The target is ENR1 protein from Amniota, in a stretch that may be only one domain of it. Two of its helices, roughly residues 7–37 and 80–96, offer a largely greasy surface flanked by a short N-terminal loop and a C-terminal tail.

Target sequence: LYRTPIYMLNRIIQLQAVLEVITNQTATALEFLARQSSQMREAIYQNRMALDYLLAEDGGVCGKFNLSNCCLQIDDNEKVVLKIAKEIRKIAHVPIQTWETT

The binder is an 84-residue minibinder.

Starting design: QPPLEFQFDFSGKSAETIARFMLELLKAPKNELRKAMSEEVESLQEGADMLSDSAKKVGDKYGIDVDVYVSSDDRIIIKPTAKN

Predicted structure:
Amino acid sequence: LYRTPIYMLNRIIQLQAVLEVITNQTATALEFLARQSSQMREAIYQNRMALDYLLAEDGGVCGKFNLSNCCLQIDDNEKVVLKIAKEIRKIAHVPIQTWETT
Amino acid sequence: QPPLEFQFDFSGKSAETIARFMLELLKAPKNELRKAMSEEVESLQEGADMLSDSAKKVGDKYGIDVDVYVSSDDRIIIKPTAKN
Repeated sequence: LYRTPIYMLNRIIQLQAVLEVITNQTATALEFLARQSSQMREAIYQNRMALDYLLAEDGGVCGKFNLSNCCLQIDDNEKVVLKIAKEIRKIAHVPIQTWETT
Repeated sequence: QPPLEFQFDFSGKSAETIARFMLELLKAPKNELRKAMSEEVESLQEGADMLSDSAKKVGDKYGIDVDVYVSSDDRIIIKPTAKN
């Protein structure tokens, strides 16, 4: 290690503090986004089930409209995004390997 | 008064793409901090240029344009914008 001028040291400390705040806020926003997307997916499945019930004599939505590819698959990315958000929080908690210790 | 600010526009990108991009982008500032600790960095613009190289490479992987510049009030602005 070699020393930086005191001016640059102060800017590095400020940059580190800003990164920690932004990193934690980003993880929180991603967690909210992941949960909102999962709720929308559930609502779409519930609406499809209701339509198939109302159209049961016609063979459901697919029977009534003669659809050849009727499988409704909406990916649930909640677990993946929450896993990534945990990794982002790890970045915020890495200590400064710095000039004032060791 | 923070020296670094993010301004985001992710229109048209999935939550997973945004999450992966942000994870890699946030790692880039740590590399630049280590470099500044081992070298003399003489200006805020030089710091912004170092961040720009790393941030643009990350953005290209995810279809995101990344602008890095110094504002008139001496902050480094990182502005990711979806390419659509």

In the starting model, the binder's first helix did most of the work. Its Ala15, Ala19 and Leu23 met target residues Leu33, Leu30, Ile84, Glu87 and Ile88, while Leu33 and Met37, further along, covered the target's Ile12 and Leu15. Lys30 lay against Ile91, its side chain hydrogen-bonding to that residue's backbone. Beside the helix, Pro3, Leu4 and Phe6 lined up along the target's Gln14, Val18, Leu19 and Ile22. The structures here are models, and every verdict of stronger or weaker comes from computed interface predictions, not from a measured affinity.

The first variant carried Glu16→Gln + Val41→Ile + Leu44→Ala. Glu16, on the first helix, had rested on the target's Val80; Val41, in a loop, just grazed Met8; Leu44, on the second helix, covered Arg11. Versus the baseline, this variant was predicted to be the weaker binder, so the starting design stayed in place. The modelled complex was too uncertain to read new contacts from. Alanine keeps little of leucine's bulk, which may have cost cover over Arg11, but the three changes cannot be separated.

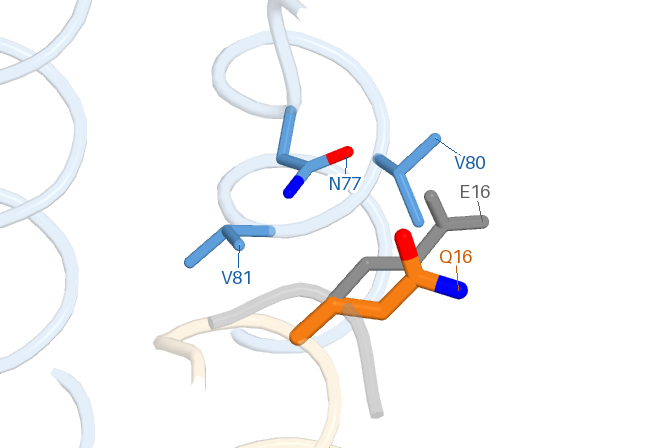
Close-up of Glu16→Gln near target residues Asn77, Val80 and Val81, with the old side chain in gray, the new one in orange and the target in blue. Here and below, any dashes link polar atoms that lie close in one sampled model; some don't hold up in repeat predictions, and the text doesn't count them.

Next came Glu16→Arg + Glu40→Arg + Ser43→Thr. Glu16 still sat on Val80, while the loop residues Glu40 and Ser43 made only glancing contact with the target's Tyr2 and Arg11. This variant was predicted to engage the target less strongly than the baseline did, and it was dropped. Its placement was again unreliable. Two acids had become bases, and the extra positive charge may have been unwelcome near a target edge that carries Arg3 and Arg11.

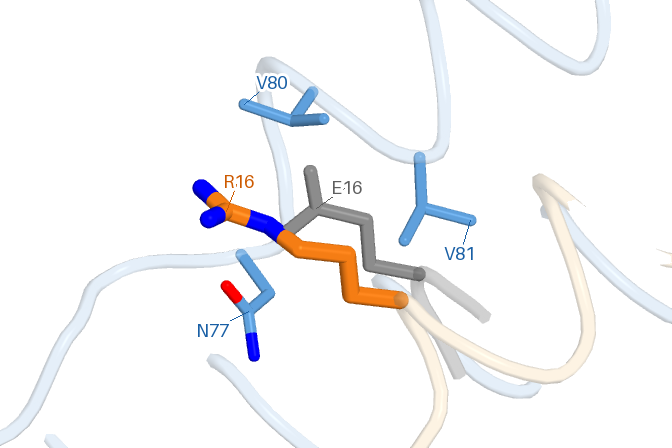
Close-up of Glu16→Arg, with target residues Asn77, Val80 and Val81.

Another variant combined Ala15→Val + Met37→Glu, both on the first helix. Ala15 had touched the target's Leu33, and Met37 had covered Ile12. The pair was predicted to spare affinity, leaving it about where it was, and the baseline was kept. Val15 held Leu33 and added Val81, while Glu37 stayed against Ile12. A small hydrophobic gain at 15 may have offset an acid placed on a greasy patch.

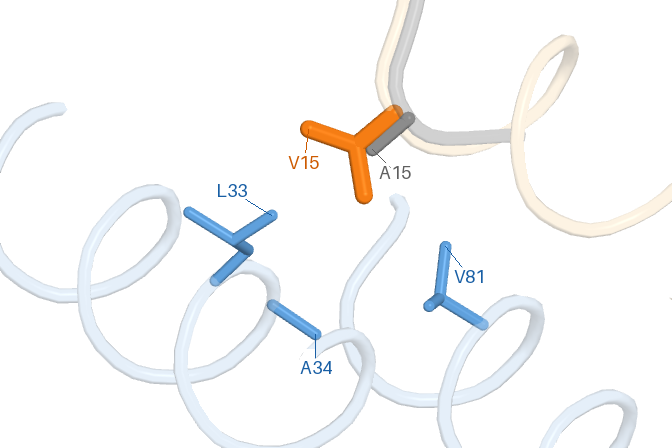
Close-up of Ala15→Val, with target residues Leu33, Ala34 and Val81.

Val41→Glu was made alone, in the loop where valine brushed the target's Met8. The variant was expected to bind less avidly than the baseline, which therefore stood. No dependable contacts could be read from the model. A charged side chain beside methionine is a plausible culprit, since it gives up water for little in return.

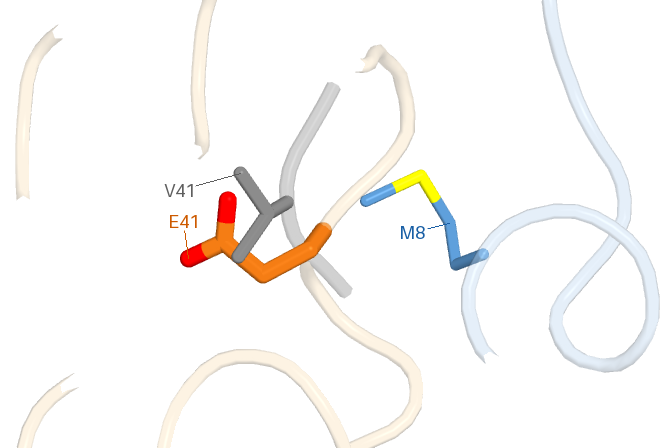
Close-up of Val41→Glu, with target residue Met8.

Leu23→Val was also a single change, in the middle of the first helix, where leucine lay against the target's Ile84, Glu87 and Ile88. Model output for this variant pointed to impaired binding, and the baseline did not move. The new pose was not trustworthy in detail. Valine is shorter than leucine and probably filled this contact less well.

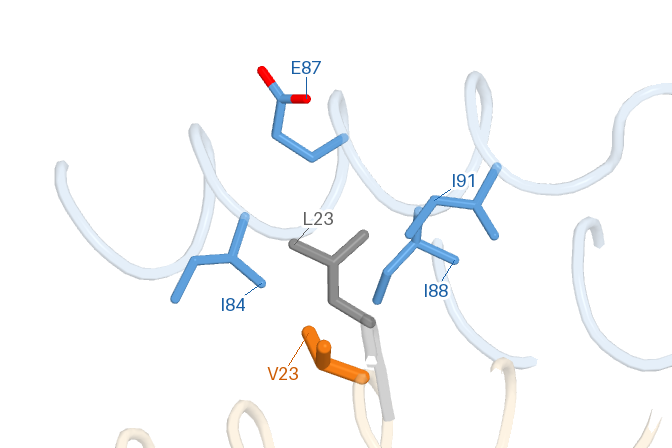
Close-up of Leu23→Val, with target residues Ile84, Glu87, Ile88 and Ile91.

Phe6→Tyr + Arg20→Glu + Leu33→Arg touched the first strand and both halves of the first helix. Phe6 had met the target's Ile22, Arg20 had lain along Ile84, and Leu33 had sat between Ile12 and Leu15. Versus the baseline, this variant was probably the weaker binder by prediction, and it was set aside. The contacts could not be resolved. Arginine at 33 would put a charge among hydrophobic residues, a likely though unisolated cost.

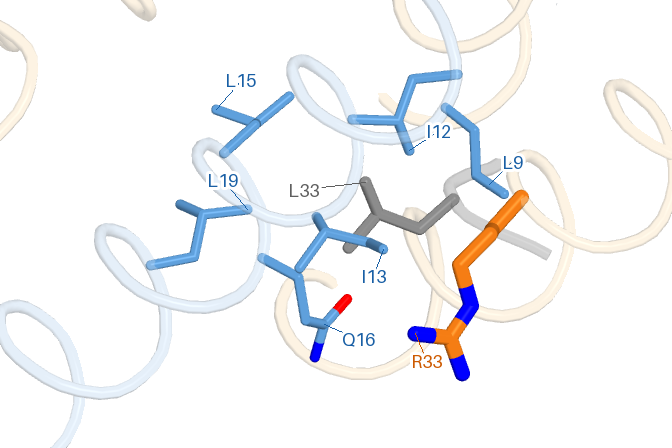
Close-up of Leu33→Arg, with target residues Leu9, Ile12, Ile13, Leu15, Gln16 and Leu19.

In Ala19→Tyr + Val41→Ile, the first change replaced a small helix residue in contact with the target's Leu30 and Ile84, and the second enlarged the loop residue grazing Met8. The model had this variant engaging the target less strongly than the baseline did, so nothing was carried forward. Its pose was poorly defined. Tyrosine is far larger than alanine and may simply not have fitted between the two target helices.

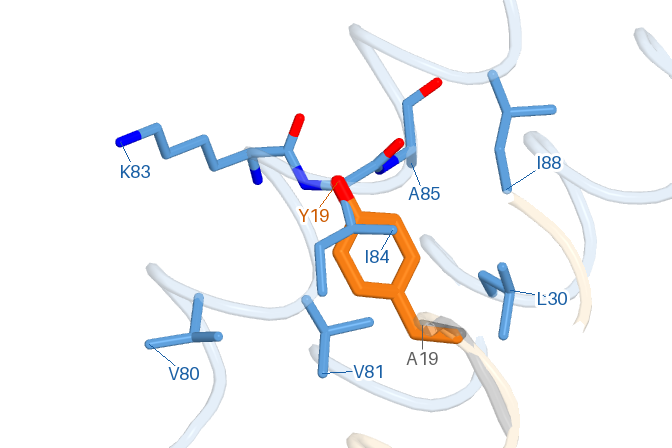
Close-up of Ala19→Tyr, the variant laid onto the earlier design's pose, with target residues Leu30, Val80, Val81, Lys83, Ile84, Ala85 and Ile88.

Ala36→Gln, alone, changed a first-helix residue with no lasting contact to the target. It was predicted to compromise affinity, and the baseline remained. The model gave no reliable view of the new side chain, and the earlier contacts do not explain the loss.

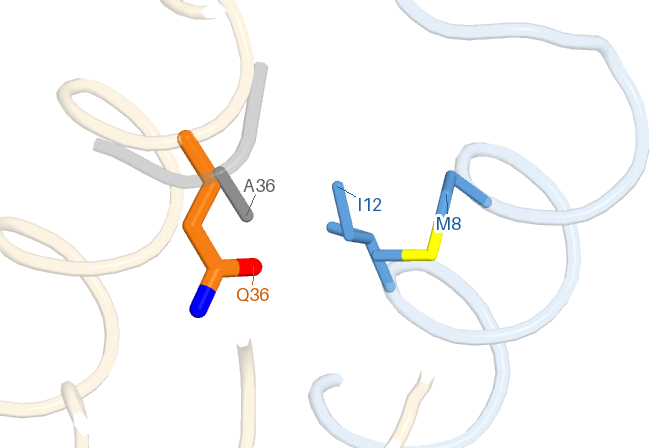
Close-up of Ala36→Gln, with target residues Met8 and Ile12.

Ala15→Leu returned to the position facing the target's Leu33, this time by itself. The binder with Leu15 was predicted to bind more avidly than the baseline, and it became the new one. Leu15 reached Leu33, Ala34 and Val81. The binder also shifted on the target: Leu26 now met Thr26, and the Lys30 side chain hydrogen-bonded to the backbone of Val94. The larger hydrophobic side chain probably filled space that alanine had left open.

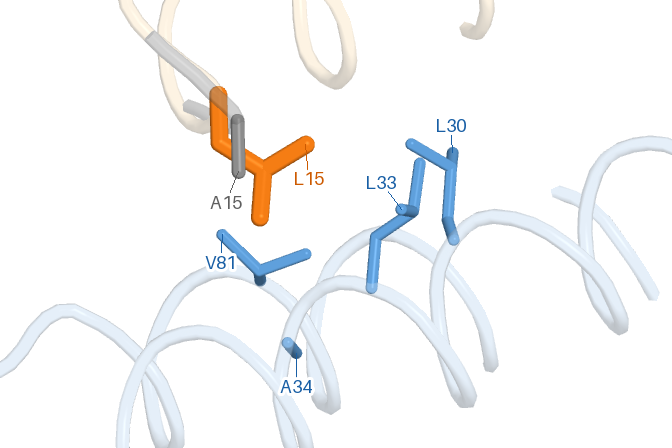
Close-up of Ala15→Leu, with target residues Leu30, Leu33, Ala34 and Val81.

Pro2→Ser + Leu15→Ala + Met37→Ala followed. Pro2 had no steady partner, Leu15 held its three target residues, and Met37 covered Ile12. Model output indicated badly impaired binding, a large drop, and Leu15 stayed in the baseline. The new contacts were too uncertain to describe. Two hydrophobic side chains had been cut back to alanine, which likely hurt, though their shares are unknown.

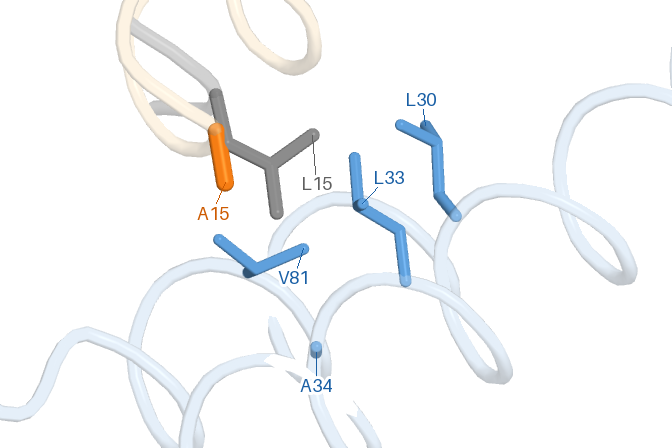
Close-up of Leu15→Ala, with target residues Leu30, Leu33, Ala34 and Val81.

Gln1→Asn + Ser38→Glu worked at the margins: Gln1 grazed the target's Arg11 and Gln14, and Ser38 touched nothing steadily. Versus the baseline, this variant was predicted to be about an equally good binder, and it was not adopted. Neither new residue found a lasting contact, and Leu23 lost its touch on Ile91. Both sites probably lay too far out to matter much.

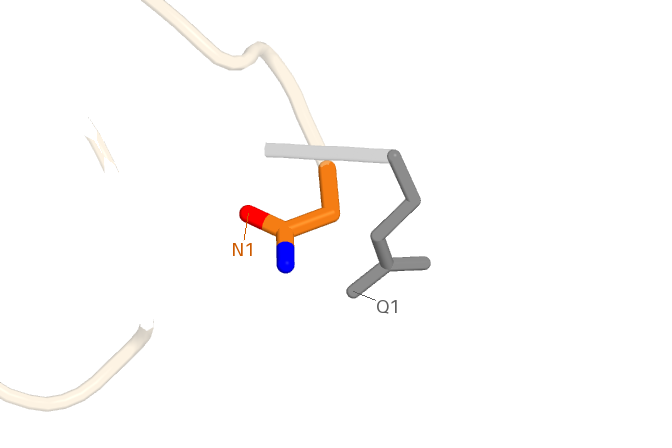
Close-up of Gln1→Asn, the old binder laid onto the new pose, with no target residue close enough to be drawn.

Pro2→Tyr + Glu42→Ser altered two loop residues, neither in steady contact with the target. The variant was predicted to engage the target about as strongly as the baseline did, which was retained. Tyr2 brushed Val18 and Ser42 brushed Arg3, while Lys30 lost its hydrogen bond to the backbone of Val94. Contacts this slight may have been too weak to shift the balance.

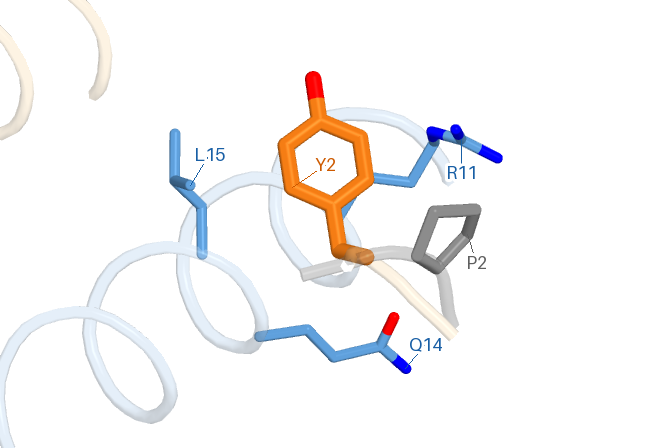
Close-up of Pro2→Tyr, with target residues Arg11, Gln14 and Leu15.

Phe6→Leu + Val41→Ala + Gly47→Ile spanned the first strand, a loop and the second helix. Phe6 lay on the target's Ile22; in this baseline, Val41 and Gly47 had no steady contact. The combination was predicted to boost affinity by a large margin, and all three changes entered the baseline. Leu6 kept Ile22, Ala41 grazed Met8, and Ile47 covered Met8, Ile12 and Leu15. Nearby, Met37 reached Leu9, Leu44 reached Arg11 and Ile76 reached Leu15, though Leu23 let go of Ile91. Ile47 brought the most new hydrophobic contact, but the model does not divide the credit.

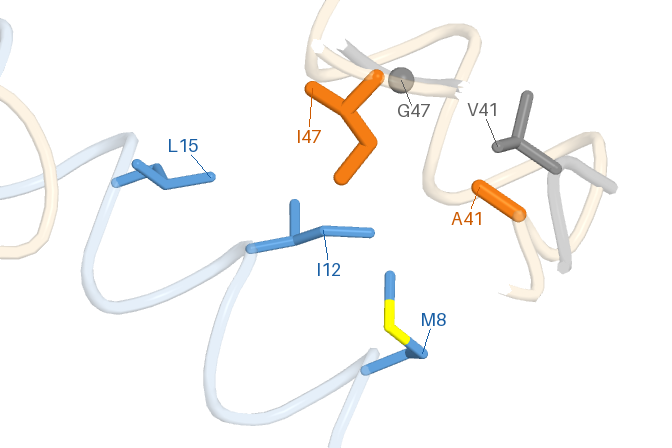
Close-up of Gly47→Ile and Val41→Ala, with target residues Met8, Ile12 and Leu15.

Leu26→Lys + Lys27→Val + Leu33→Thr changed three first-helix residues. Leu26 had met the target's Thr23 and Thr26, Lys27 had met Ile91, and Leu33 had met Leu15 and Gln16. The variant was expected to bind far less avidly than the baseline, which was kept. Lys26 did form a salt bridge with Glu20, and its side chain hydrogen-bonded to the backbone of Ile88 and Ile91. Val27 kept Ile91, and Thr33 touched Ile12. However, Leu15 lost Val81, Ala19 lost Leu30, and Lys30 lost its hydrogen bond to the backbone of Ile91. The polar gains probably did not repay the lost hydrophobic cover.

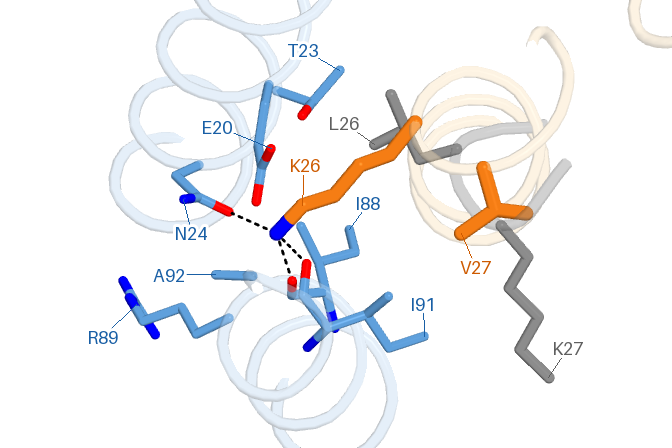
Close-up of Leu26→Lys and Lys27→Val, with target residues Glu20, Thr23, Asn24, Ile88, Arg89, Ile91 and Ala92.

Lys27→Arg + Met37→Phe + Glu42→Asp kept the general character of each side chain. Lys27 sat on Ile91, Met37 on Leu9 and Ile12, and Glu42 shared a backbone-to-backbone hydrogen bond with the target's Arg3. Model output pointed to impaired binding, and the baseline held. Arg27 added Trp99, Phe37 kept both its partners, and Leu23 recovered Ile91, but Asp42 only skimmed Arg3 and Met8. The missing backbone hydrogen bond may have outweighed the gains.

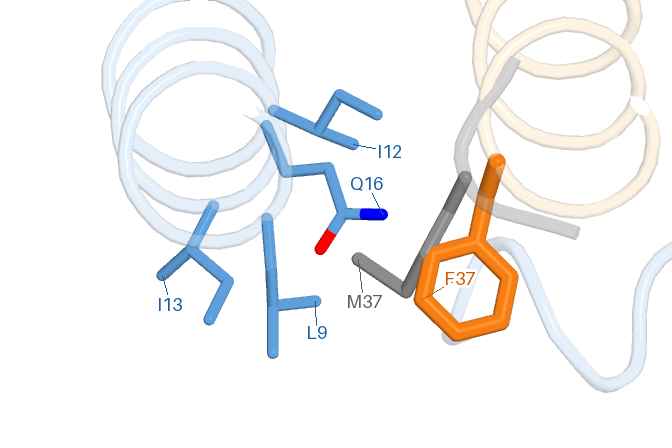
Close-up of Met37→Phe, with target residues Leu9, Ile12, Ile13 and Gln16.

Glu16→Asn + Arg20→Gly + Asp74→Tyr reached into the third strand. Glu16 lay on the target's Val80 and Arg20 on Ile84. Asp74 formed a salt bridge with Arg3 and a hydrogen bond to Tyr7, and its backbone hydrogen-bonded to Arg11. Versus the baseline, this variant was predicted to be much the weaker binder, and it was discarded. Its pose could not be trusted. Tyrosine has no negative charge to pair with Arg3, a probable part of the loss.

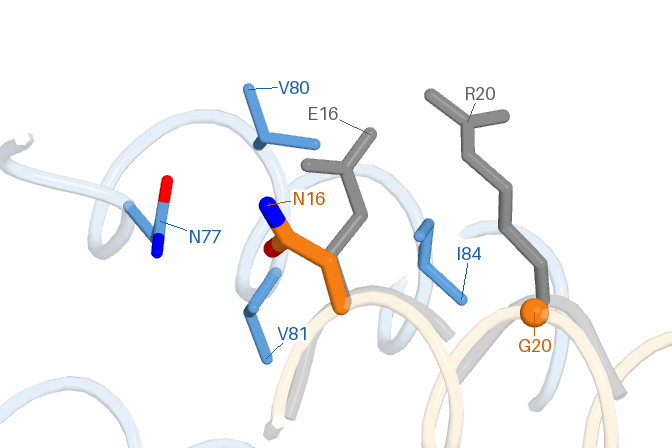
Close-up of Glu16→Asn and Arg20→Gly, with target residues Asn77, Val80, Val81 and Ile84.

Phe8→Pro + Pro29→Leu paired a loop residue that touched nothing steadily with a first-helix residue resting on the target's Leu19. The variant was predicted to engage the target more strongly than the baseline did, and both changes were carried forward. Pro8 stayed clear of the target, and Leu29 kept Leu19. Lys27 gained contact with Trp99, including a hydrogen bond from its own backbone, and Leu33 reached Leu19. Leucine suits a helix better than proline does, which may have helped, though Pro8 could have contributed.

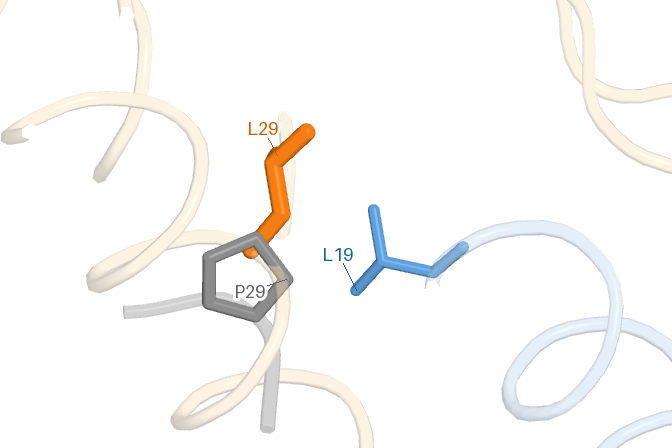
Close-up of Pro29→Leu, with target residue Leu19.

Ile47→Pro, a single change, replaced the second-helix residue covering the target's Met8, Ile12 and Leu15. It was predicted to spare affinity, with little difference either way, and Ile47 stayed in the baseline. Pro47 had no steady contact, and Lys27 lost its backbone hydrogen bond to Trp99, while Leu44 picked up Met8. That one gain may have softened the loss, but the contacts alone do not account for so even a result.

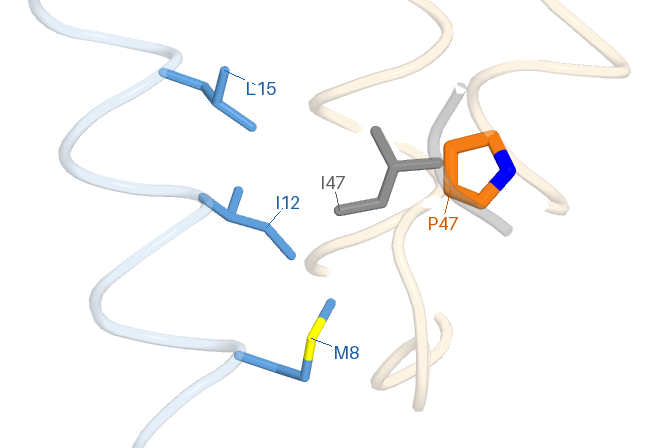
Close-up of Ile47→Pro, with target residues Met8, Ile12 and Leu15.

Leu6→Thr + Leu26→Lys + Asn31→His was the last variant. Leu6 now only skimmed the target's Ile22, Leu26 lay on Thr23 and Thr26, and Asn31 both touched and hydrogen-bonded to Thr101. The binder with these changes was predicted to bind far less avidly than the baseline, which was left unaltered. Lys26 again paired with Glu20, hydrogen-bonded to Thr23 and, through its side chain, to the backbone of Ile88, and touched Ile91. Thr6 and His31 made no lasting contact. Leu15 lost Val81, Ala19 lost Leu30, and Lys27 lost its backbone hydrogen bond to Trp99. Trading hydrophobic for polar side chains was probably costly here too.

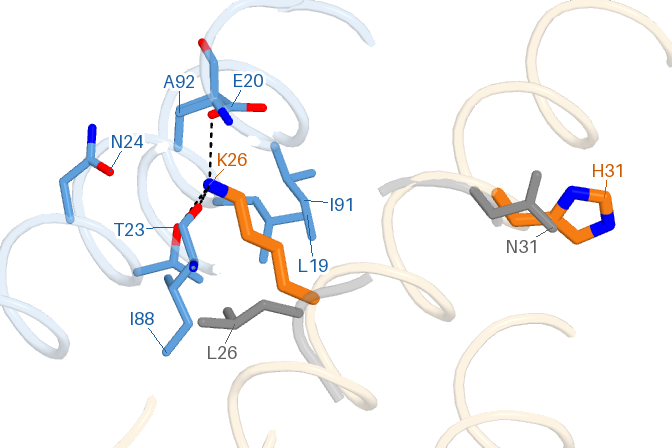
Close-up of Leu26→Lys and Asn31→His, with target residues Leu19, Glu20, Thr23, Asn24, Ile88, Ile91 and Ala92.

The best design overall was therefore the baseline containing Phe6→Leu, Phe8→Pro, Ala15→Leu, Pro29→Leu, Val41→Ala and Gly47→Ile, predicted to bind far better than the starting design.

Final design: QPPLELQPDFSGKSLETIARFMLELLKALKNELRKAMSEEAESLQEIADMLSDSAKKVGDKYGIDVDVYVSSDDRIIIKPTAKN

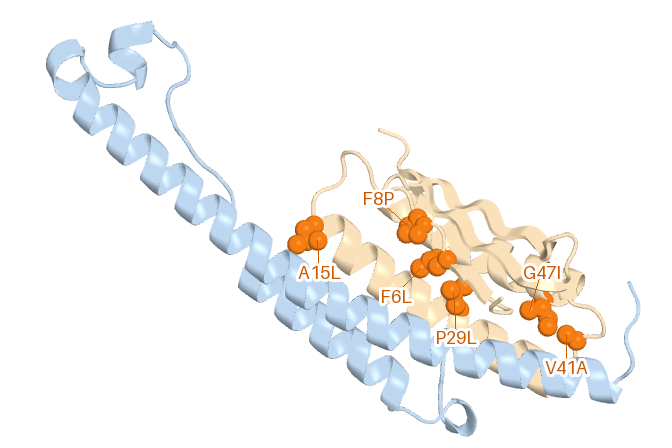
The whole final complex, with the target in pale blue, the binder in pale orange and the side chains that differ from the start shown as orange spheres.

For this target, the predictions favor a hydrophobic first helix laid between the two target helices. Position 15 gives the clearest lesson: leucine, tested alone, outdid alanine against Leu33, Ala34 and Val81. Leucine also looks right at 23, where valine alone was predicted to be weaker. At 26 and 33, polar or charged replacements appeared only in losing combinations, so leucine is the safer choice there, though without isolated proof. Position 19 seems to want something small.

Around this core, the predictions favor keeping Lys30, Asn31 and Arg34 near the target's C-terminal tail, and Asp74 opposite Arg3, although Lys30 and Arg34 were never varied. Ile47 offers useful cover over Met8, Ile12 and Leu15 but does not look essential. Position 37 remains unsettled, since its changes always came with others. The things to avoid are a charge at 41, glutamine at 36 even though it lies off the interface, and any assumption that a new salt bridge, such as the one from Lys26 to Glu20, will pay for lost hydrophobic contact.